Researcher: What is the target?

Modeller: A putative pre-16S rRNA nuclease from the Microgenomates group, possibly just one domain of it. All structures here are computed, as is every judgement that binding rises, falls or holds.

Researcher: The target sequence is: MKYLGIDFGLRRVGLATSDGELASPLKIIEGKNLKELIKKVLEESMGFDRIVVGMPEGKTGKMVNGFINNLKKHGLEVVEADETLSSREAQSIAVISGVSRKKRKFNDDKAAAIILQNYLDTL

The starting nanobody, numbered sequentially along its chain, is: QVQLQESGGGLVQAGGSLRLSCAASGRTSSILIMGWFRQAPGKEREFVAAIFWSVSVAKYVDSVKGRFTISRDNSKNTVYLEMNSLKPEDTAVYYCGARGRKSTNVPPEGNYNYWGQGTQVTVSS

A model of the two together, with the target as the first chain:
Amino acid sequence: MKYLGIDFGLRRVGLATSDGELASPLKIIEGKNLKELIKKVLEESMGFDRIVVGMPEGKTGKMVNGFINNLKKHGLEVVEADETLSSREAQSIAVISGVSRKKRKFNDDKAAAIILQNYLDTL
Amino acid sequence: QVQLQESGGGLVQAGGSLRLSCAASGRTSSILIMGWFRQAPGKEREFVAAIFWSVSVAKYVDSVKGRFTISRDNSKNTVYLEMNSLKPEDTAVYYCGARGRKSTNVPPEGNYNYWGQGTQVTVSS
């Protein structure tokens, strides 16, 4: 089974990939608007069996829900990875990026890999 | 519950063109993604191209970009693969695949639930 991990942002989307054991960064997608970002994500997603999207708490989580629903509408199997798990998982995201969330714009694919790896570890 | 029938394969000289068709029948309203794969002798099946049924978003393997075009005609439940500038290395059995809504009687494997029987494409030098 092939997995695509997603760290969603309004201007940038981090992507990671796995065949079921180890998650690896894949790329960062940029777009001028949400429509362009979704089109690019759809293009990258066709070769994957399951899409894993990080779901943060609160207001940010509601924005991510809209993105997930759009992907599902086009036939993708999408699951949510809960980012409210242990503090170890939250610290892992911060450590891999080496910065706070506001500074991780150049490490979104690594953040996607952490999200995907944490999901795979729960299987 | 979805049956796929490929057509349009054959023998063509290098530099030539072919158009493959894949007609879907059965519960075609559940089709979400359709695509083409190919298998050369002694090799694993490889992805060629795919298109979403609901939106004109398509993906191609790098080796066919600029030469192959996937398209769809939803009124005929058919996808096409226009293959131009064919090369001997394009020689393979071409399979149509579809990702549909999961059926209780279909094994849950891979991104594609339904497959055609394949059509041979042979490109001579």

Where is the site?

Modeller: It spans the target's helical residues K39, L42, E43, S45, M46 and K72 to H74, plus loop residues G47 to D49, G75 and L76. Each candidate is compared with the baseline, the best design so far.

Researcher: Take I33V in the binder's CDR1, where isoleucine grazes target H74. Does it bind less well?

Modeller: Yes, less well by prediction, with no reliable pose. So faint a contact hardly explains that; the missing methyl group may help support the loop.

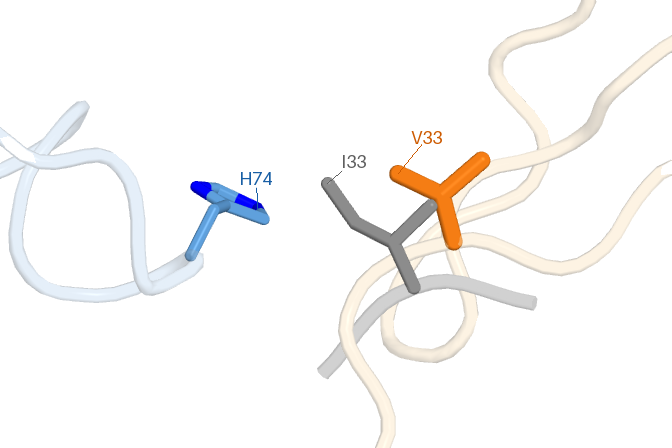
I33V near H74, with the old side chain gray, the new one orange and target residues blue. Here and below, any dashes link polar atoms that lie close in one sampled model; the text goes by what most predictions agree on, which may be fewer bonds.

Researcher: Binder L32 rests on target G75, and F52 in CDR2 on L42, M46, H74 and L76. Estimate the effect of L32Y+F52W.

Modeller: It likely impairs binding, and the placement becomes uncertain. Either larger side chain could crowd the interface.

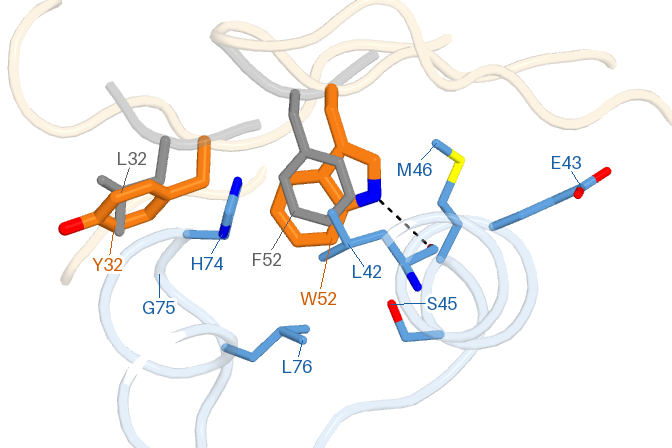
L32Y+F52W with target L42, M46, H74, G75 and L76.

Researcher: P107 in CDR3 has no lasting target contact. Does P107L make a better binder?

Modeller: Yes, the prediction improves, and it becomes the baseline. Leucine makes no lasting contact either, so removing proline's backbone constraint may let the loop settle differently.

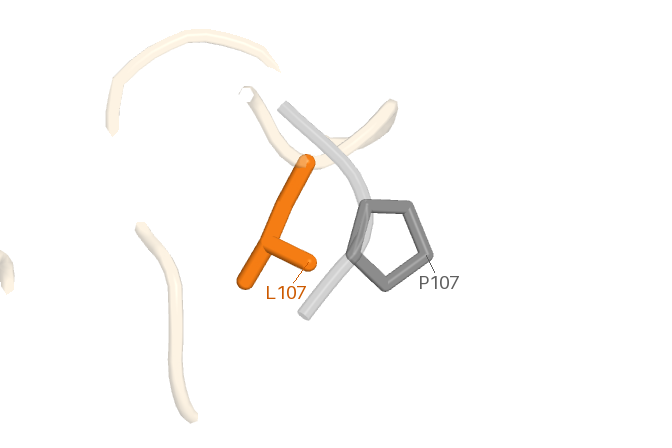
P107L, with the old binder laid onto the new pose and no target residue close enough to draw.

Researcher: CDR3's K102 lies against target E77. Does K102P weaken binding?

Modeller: Yes, in the model. Proline loses that contact and binder I33 leaves target M46, although binder N111 gains a backbone hydrogen bond to D49. Losing a positive charge near glutamate, or stiffening the loop, may be the cost.

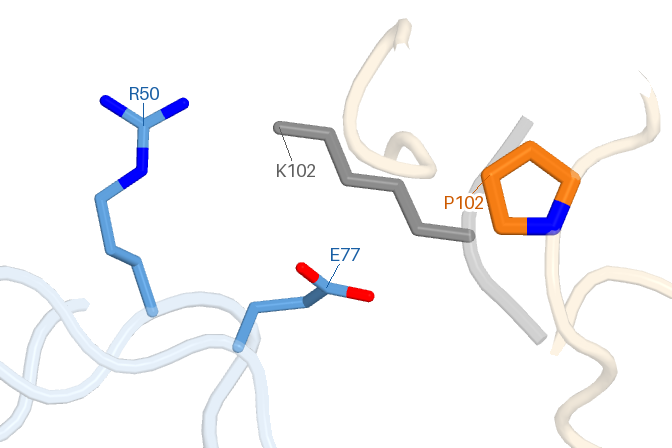
K102P with target R50 and E77.

Researcher: What is your estimate for L32I+S103A? L32 sits on target G75, while S103 has no stable partner.

Modeller: Likely a large improvement, and both substitutions enter the baseline. I32 still sits on G75 and A103 stays unengaged, so the contacts neither explain the gain nor show which substitution supplies it.

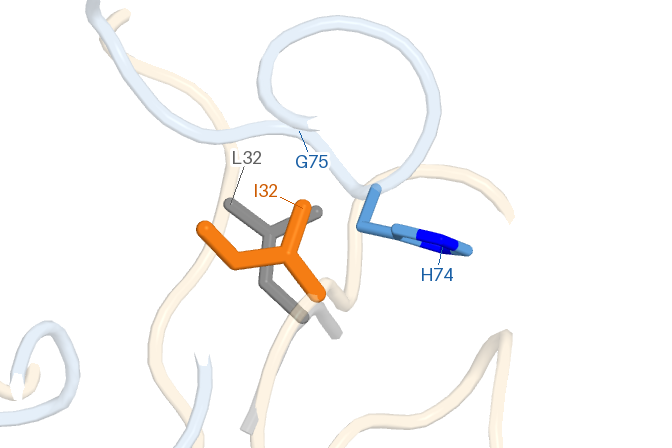
L32I with target H74 and G75.

Researcher: S54 in CDR2 hydrogen-bonds to target H74. Is S54E a better binder?

Modeller: No, it is predicted to be far worse. The bond disappears and glutamate only brushes K73; a new bond from binder N111 to the G47 backbone does not compensate. Glutamate is probably too long to replace serine's short hydroxyl.

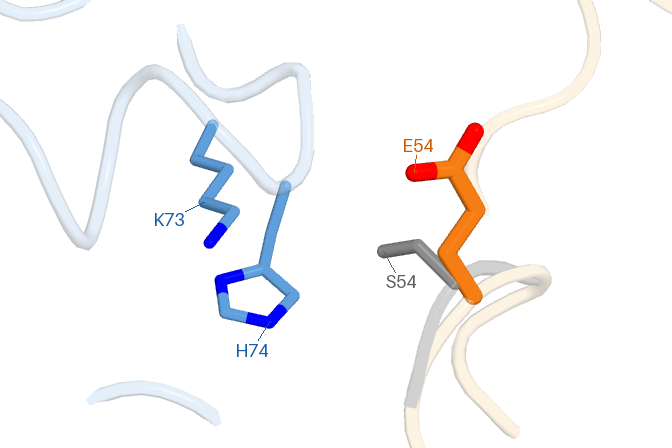
S54E with target K73 and H74.

Researcher: Binder I51 only skims target M46, and R101 skims G75. Does I51E+R101D bind less well?

Modeller: No, about as well by prediction, so the baseline stays. E51 still skims M46, D101 disengages, and the pose shifts. Binder A103 now packs and hydrogen-bonds with G75, and N105 meets G47. That may offset losing I33's contact with M46 and R99's bond to the target's F48 backbone.

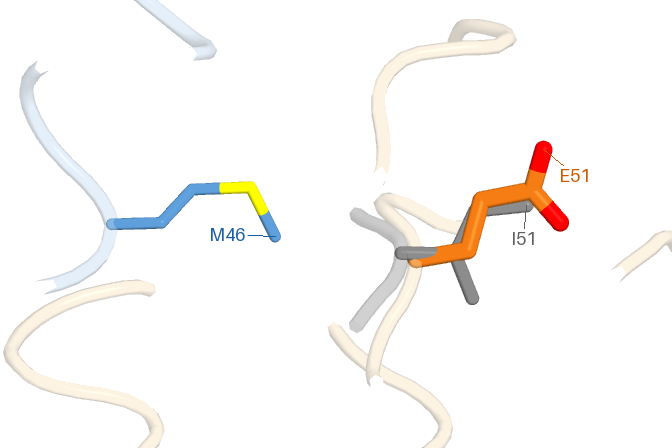
I51E with target M46.

Researcher: How would you rate F52Y+R101T? F52 covers target L42, M46, H74 and L76, and R101 grazes G75.

Modeller: It likely maintains binding, and is not kept. Tyrosine adds a hydrogen bond to the L42 backbone and retains the packing except on H74, while T101 has no steady partner. Gains and losses may cancel.

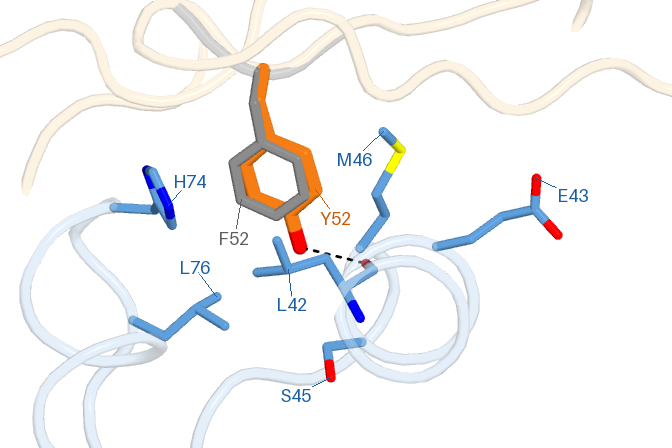
F52Y with target L42, M46, H74 and L76.

Researcher: CDR2's V57 nestles against target K39, L42 and E43. Does V57W improve the binder?

Modeller: No, predicted binding is far worse, with no convincing pose. Valine lies close against this helix, which probably leaves no room for an indole.

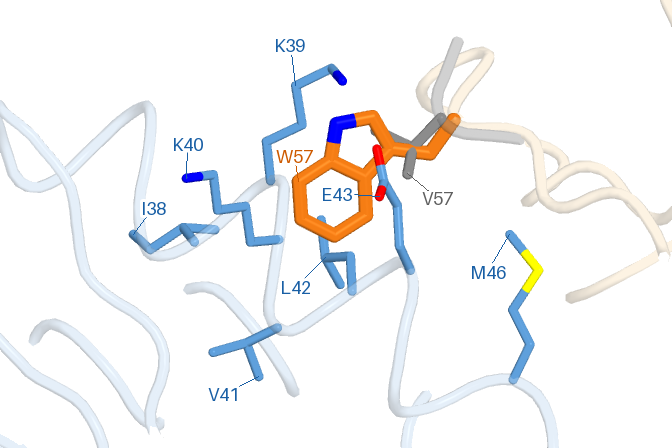
V57W laid onto the earlier design's pose, with target K39, L42 and E43.

Researcher: I32 contacts target G75, and S54 bonds to H74. Does I32F+S54G lose ground?

Modeller: Yes, weaker binding is expected. F32 reaches H74 as well as G75, but glycine has no hydroxyl for the hydrogen bond. That loss is a plausible cause, though the ring may contribute.

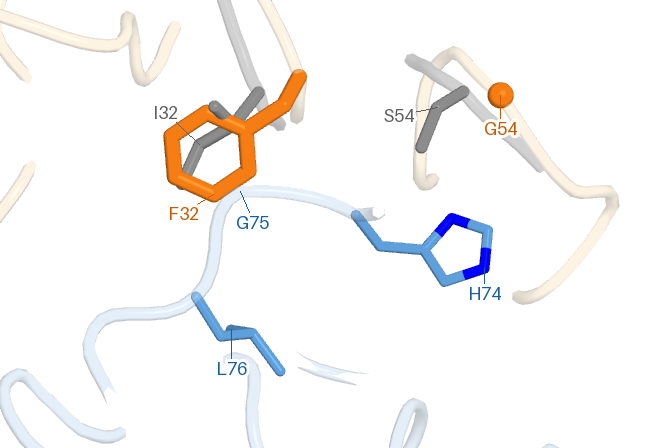
I32F+S54G with target H74, G75 and L76.

Researcher: Estimate I51L+F52I. I51 is at the edge of target M46, and F52 spans L42, M46, H74 and L76.

Modeller: It likely impairs binding severely, and no dependable pose emerges. Isoleucine probably cannot cover that hydrophobic patch as a flat ring does, but I51L is not separately cleared.

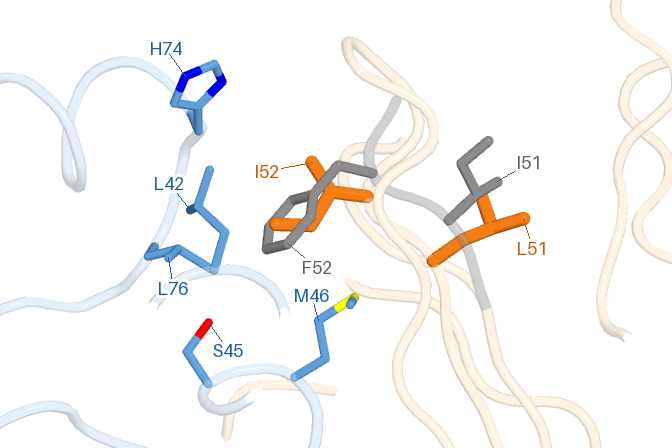
I51L+F52I with target L42, M46, H74 and L76.

Researcher: Does I51W+V57K make a better binder? I51 brushes target M46, and V57 meets K39, L42 and E43.

Modeller: No, a far worse one in the prediction, without a trustworthy pose. Tryptophan may disrupt CDR2, or lysine may sit badly beside target K39, despite the nearby E43.

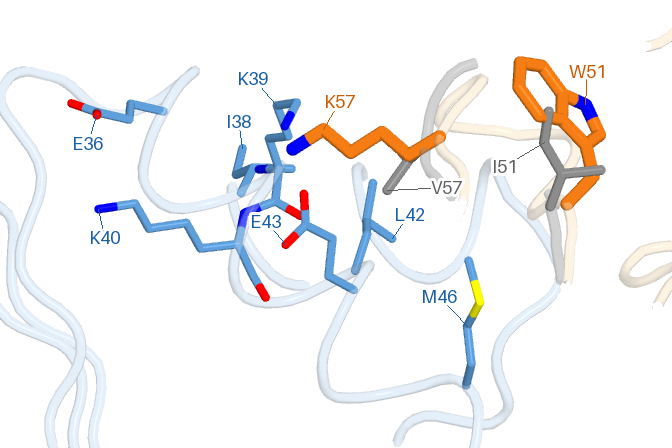
I51W+V57K laid onto the earlier design's pose, with target K39, L42, E43 and M46.

Researcher: F52 lies on target L42, M46, H74 and L76, and V55 on H74. Does F52Y+V55I bind less well?

Modeller: No, it is predicted to bind better, and becomes the baseline. Y52 again trades H74 contact for the L42 backbone bond, I55 touches both L42 and H74, and binder K59 gains E43. Since F52Y brings no gain alongside R101T, I55 may matter, but neither substitution is isolated.

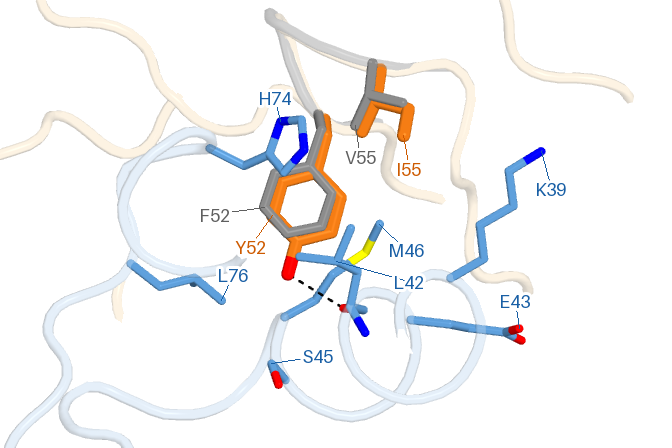
F52Y+V55I with target L42, E43, M46, H74 and L76.

Researcher: What do you expect from I32Y+A58S? I32 rests on target G75, while CDR2's A58 skims E43 and M46.

Modeller: It likely impairs binding. Y32 adds H74 contact and S58 stays marginal, but binder R99 and N111 lose their bonds to the F48 and M46 backbones, respectively. The ring may nudge CDR3 away, though serine could share the blame.

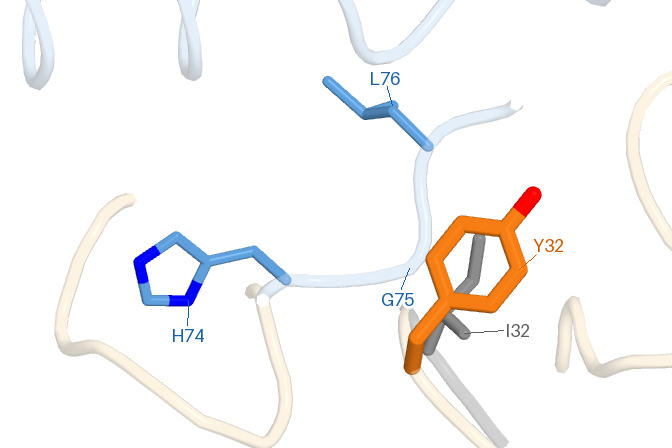
I32Y with target H74, G75 and L76.

Researcher: Does A58F make a better binder, starting from that same light contact with target E43 and M46?

Modeller: No, the model rates it far worse and cannot place it reliably. Alanine's light contact apparently does not mean there is room for a ring.

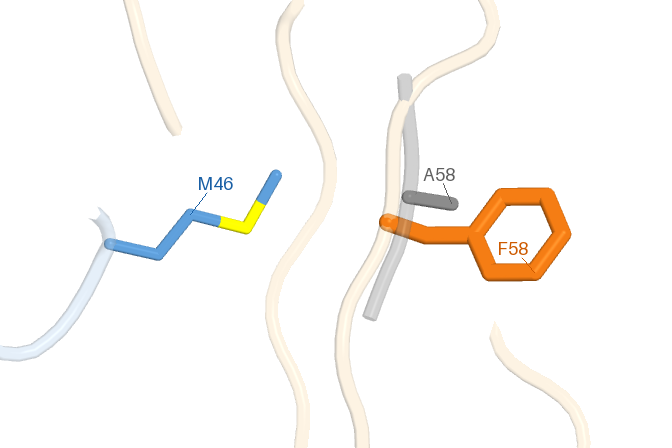
A58F with target M46.

Researcher: I33 leans on target M46. Y52 bonds to the L42 backbone and covers L42, M46 and L76. Is I33V+Y52F weaker?

Modeller: Yes, by prediction. V33 falls short of M46, F52 keeps the packing but loses the bond, and binder K59 leaves E43. I33V is also unfavorable alone, so the missing hydroxyl need not be the cause.

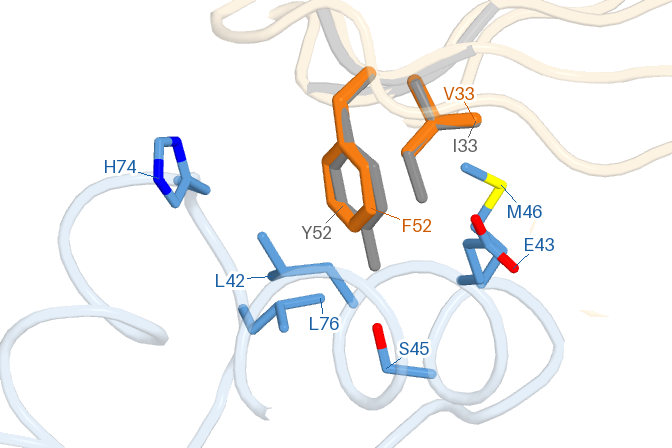
I33V+Y52F with target L42, E43, M46 and L76.

Researcher: Estimate Y52W+A58I, where Y52 has those same contacts and A58 grazes target E43 and M46.

Modeller: It likely impairs binding sharply, leaving no credible pose. Both substitutions add bulk against the same helix, so either could clash.

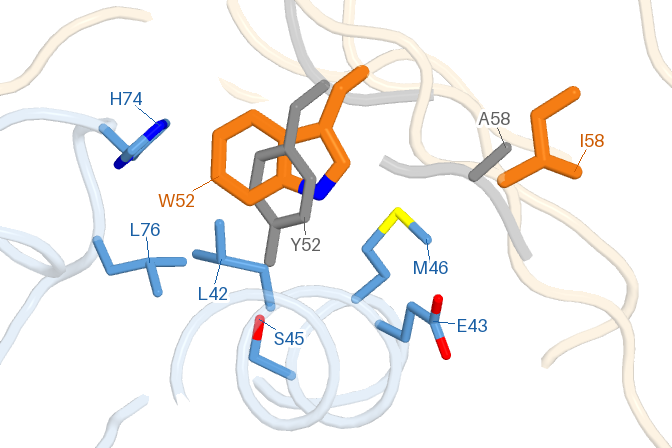
Y52W+A58I with target L42, E43, M46, H74 and L76.

Researcher: Which design is best overall?

Modeller: The one carrying L32I+F52Y+V55I+S103A+P107L, with a confidently modelled interface and far better predicted binding than the start.

Its sequence is: QVQLQESGGGLVQAGGSLRLSCAASGRTSSIIIMGWFRQAPGKEREFVAAIYWSISVAKYVDSVKGRFTISRDNSKNTVYLEMNSLKPEDTAVYYCGARGRKATNVLPEGNYNYWGQGTQVTVSS

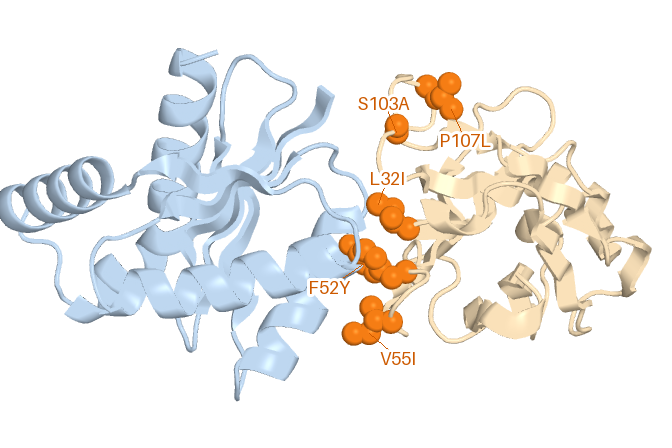
The final complex, with the target pale blue, the binder pale orange and side chains that differ from the start as orange spheres.

Researcher: What does this target want from a binder?

Modeller: The predictions favor close, moderately sized packing around target L42, M46 and L76. On the binder, that means a six-membered aromatic ring at 52, with tyrosine also bonding to the L42 backbone, flanked by aliphatic I55 and compact V57. They favor serine at 54 for target H74, isoleucine at 32 over G75, and isoleucine at 33 against M46.

In the best model, binder K59 lies against E43 and M46, while R99 and N111 bond to the target backbone around M46 and F48. L107 and A103 accompany predicted gains without steady contacts of their own.

The predictions disfavor bulk at binder positions 57 and 58, glutamate at 54, valine at 33 and proline at 102. Rings at 32, and tryptophan or isoleucine at 52, also look best avoided, though that evidence comes only from paired substitutions.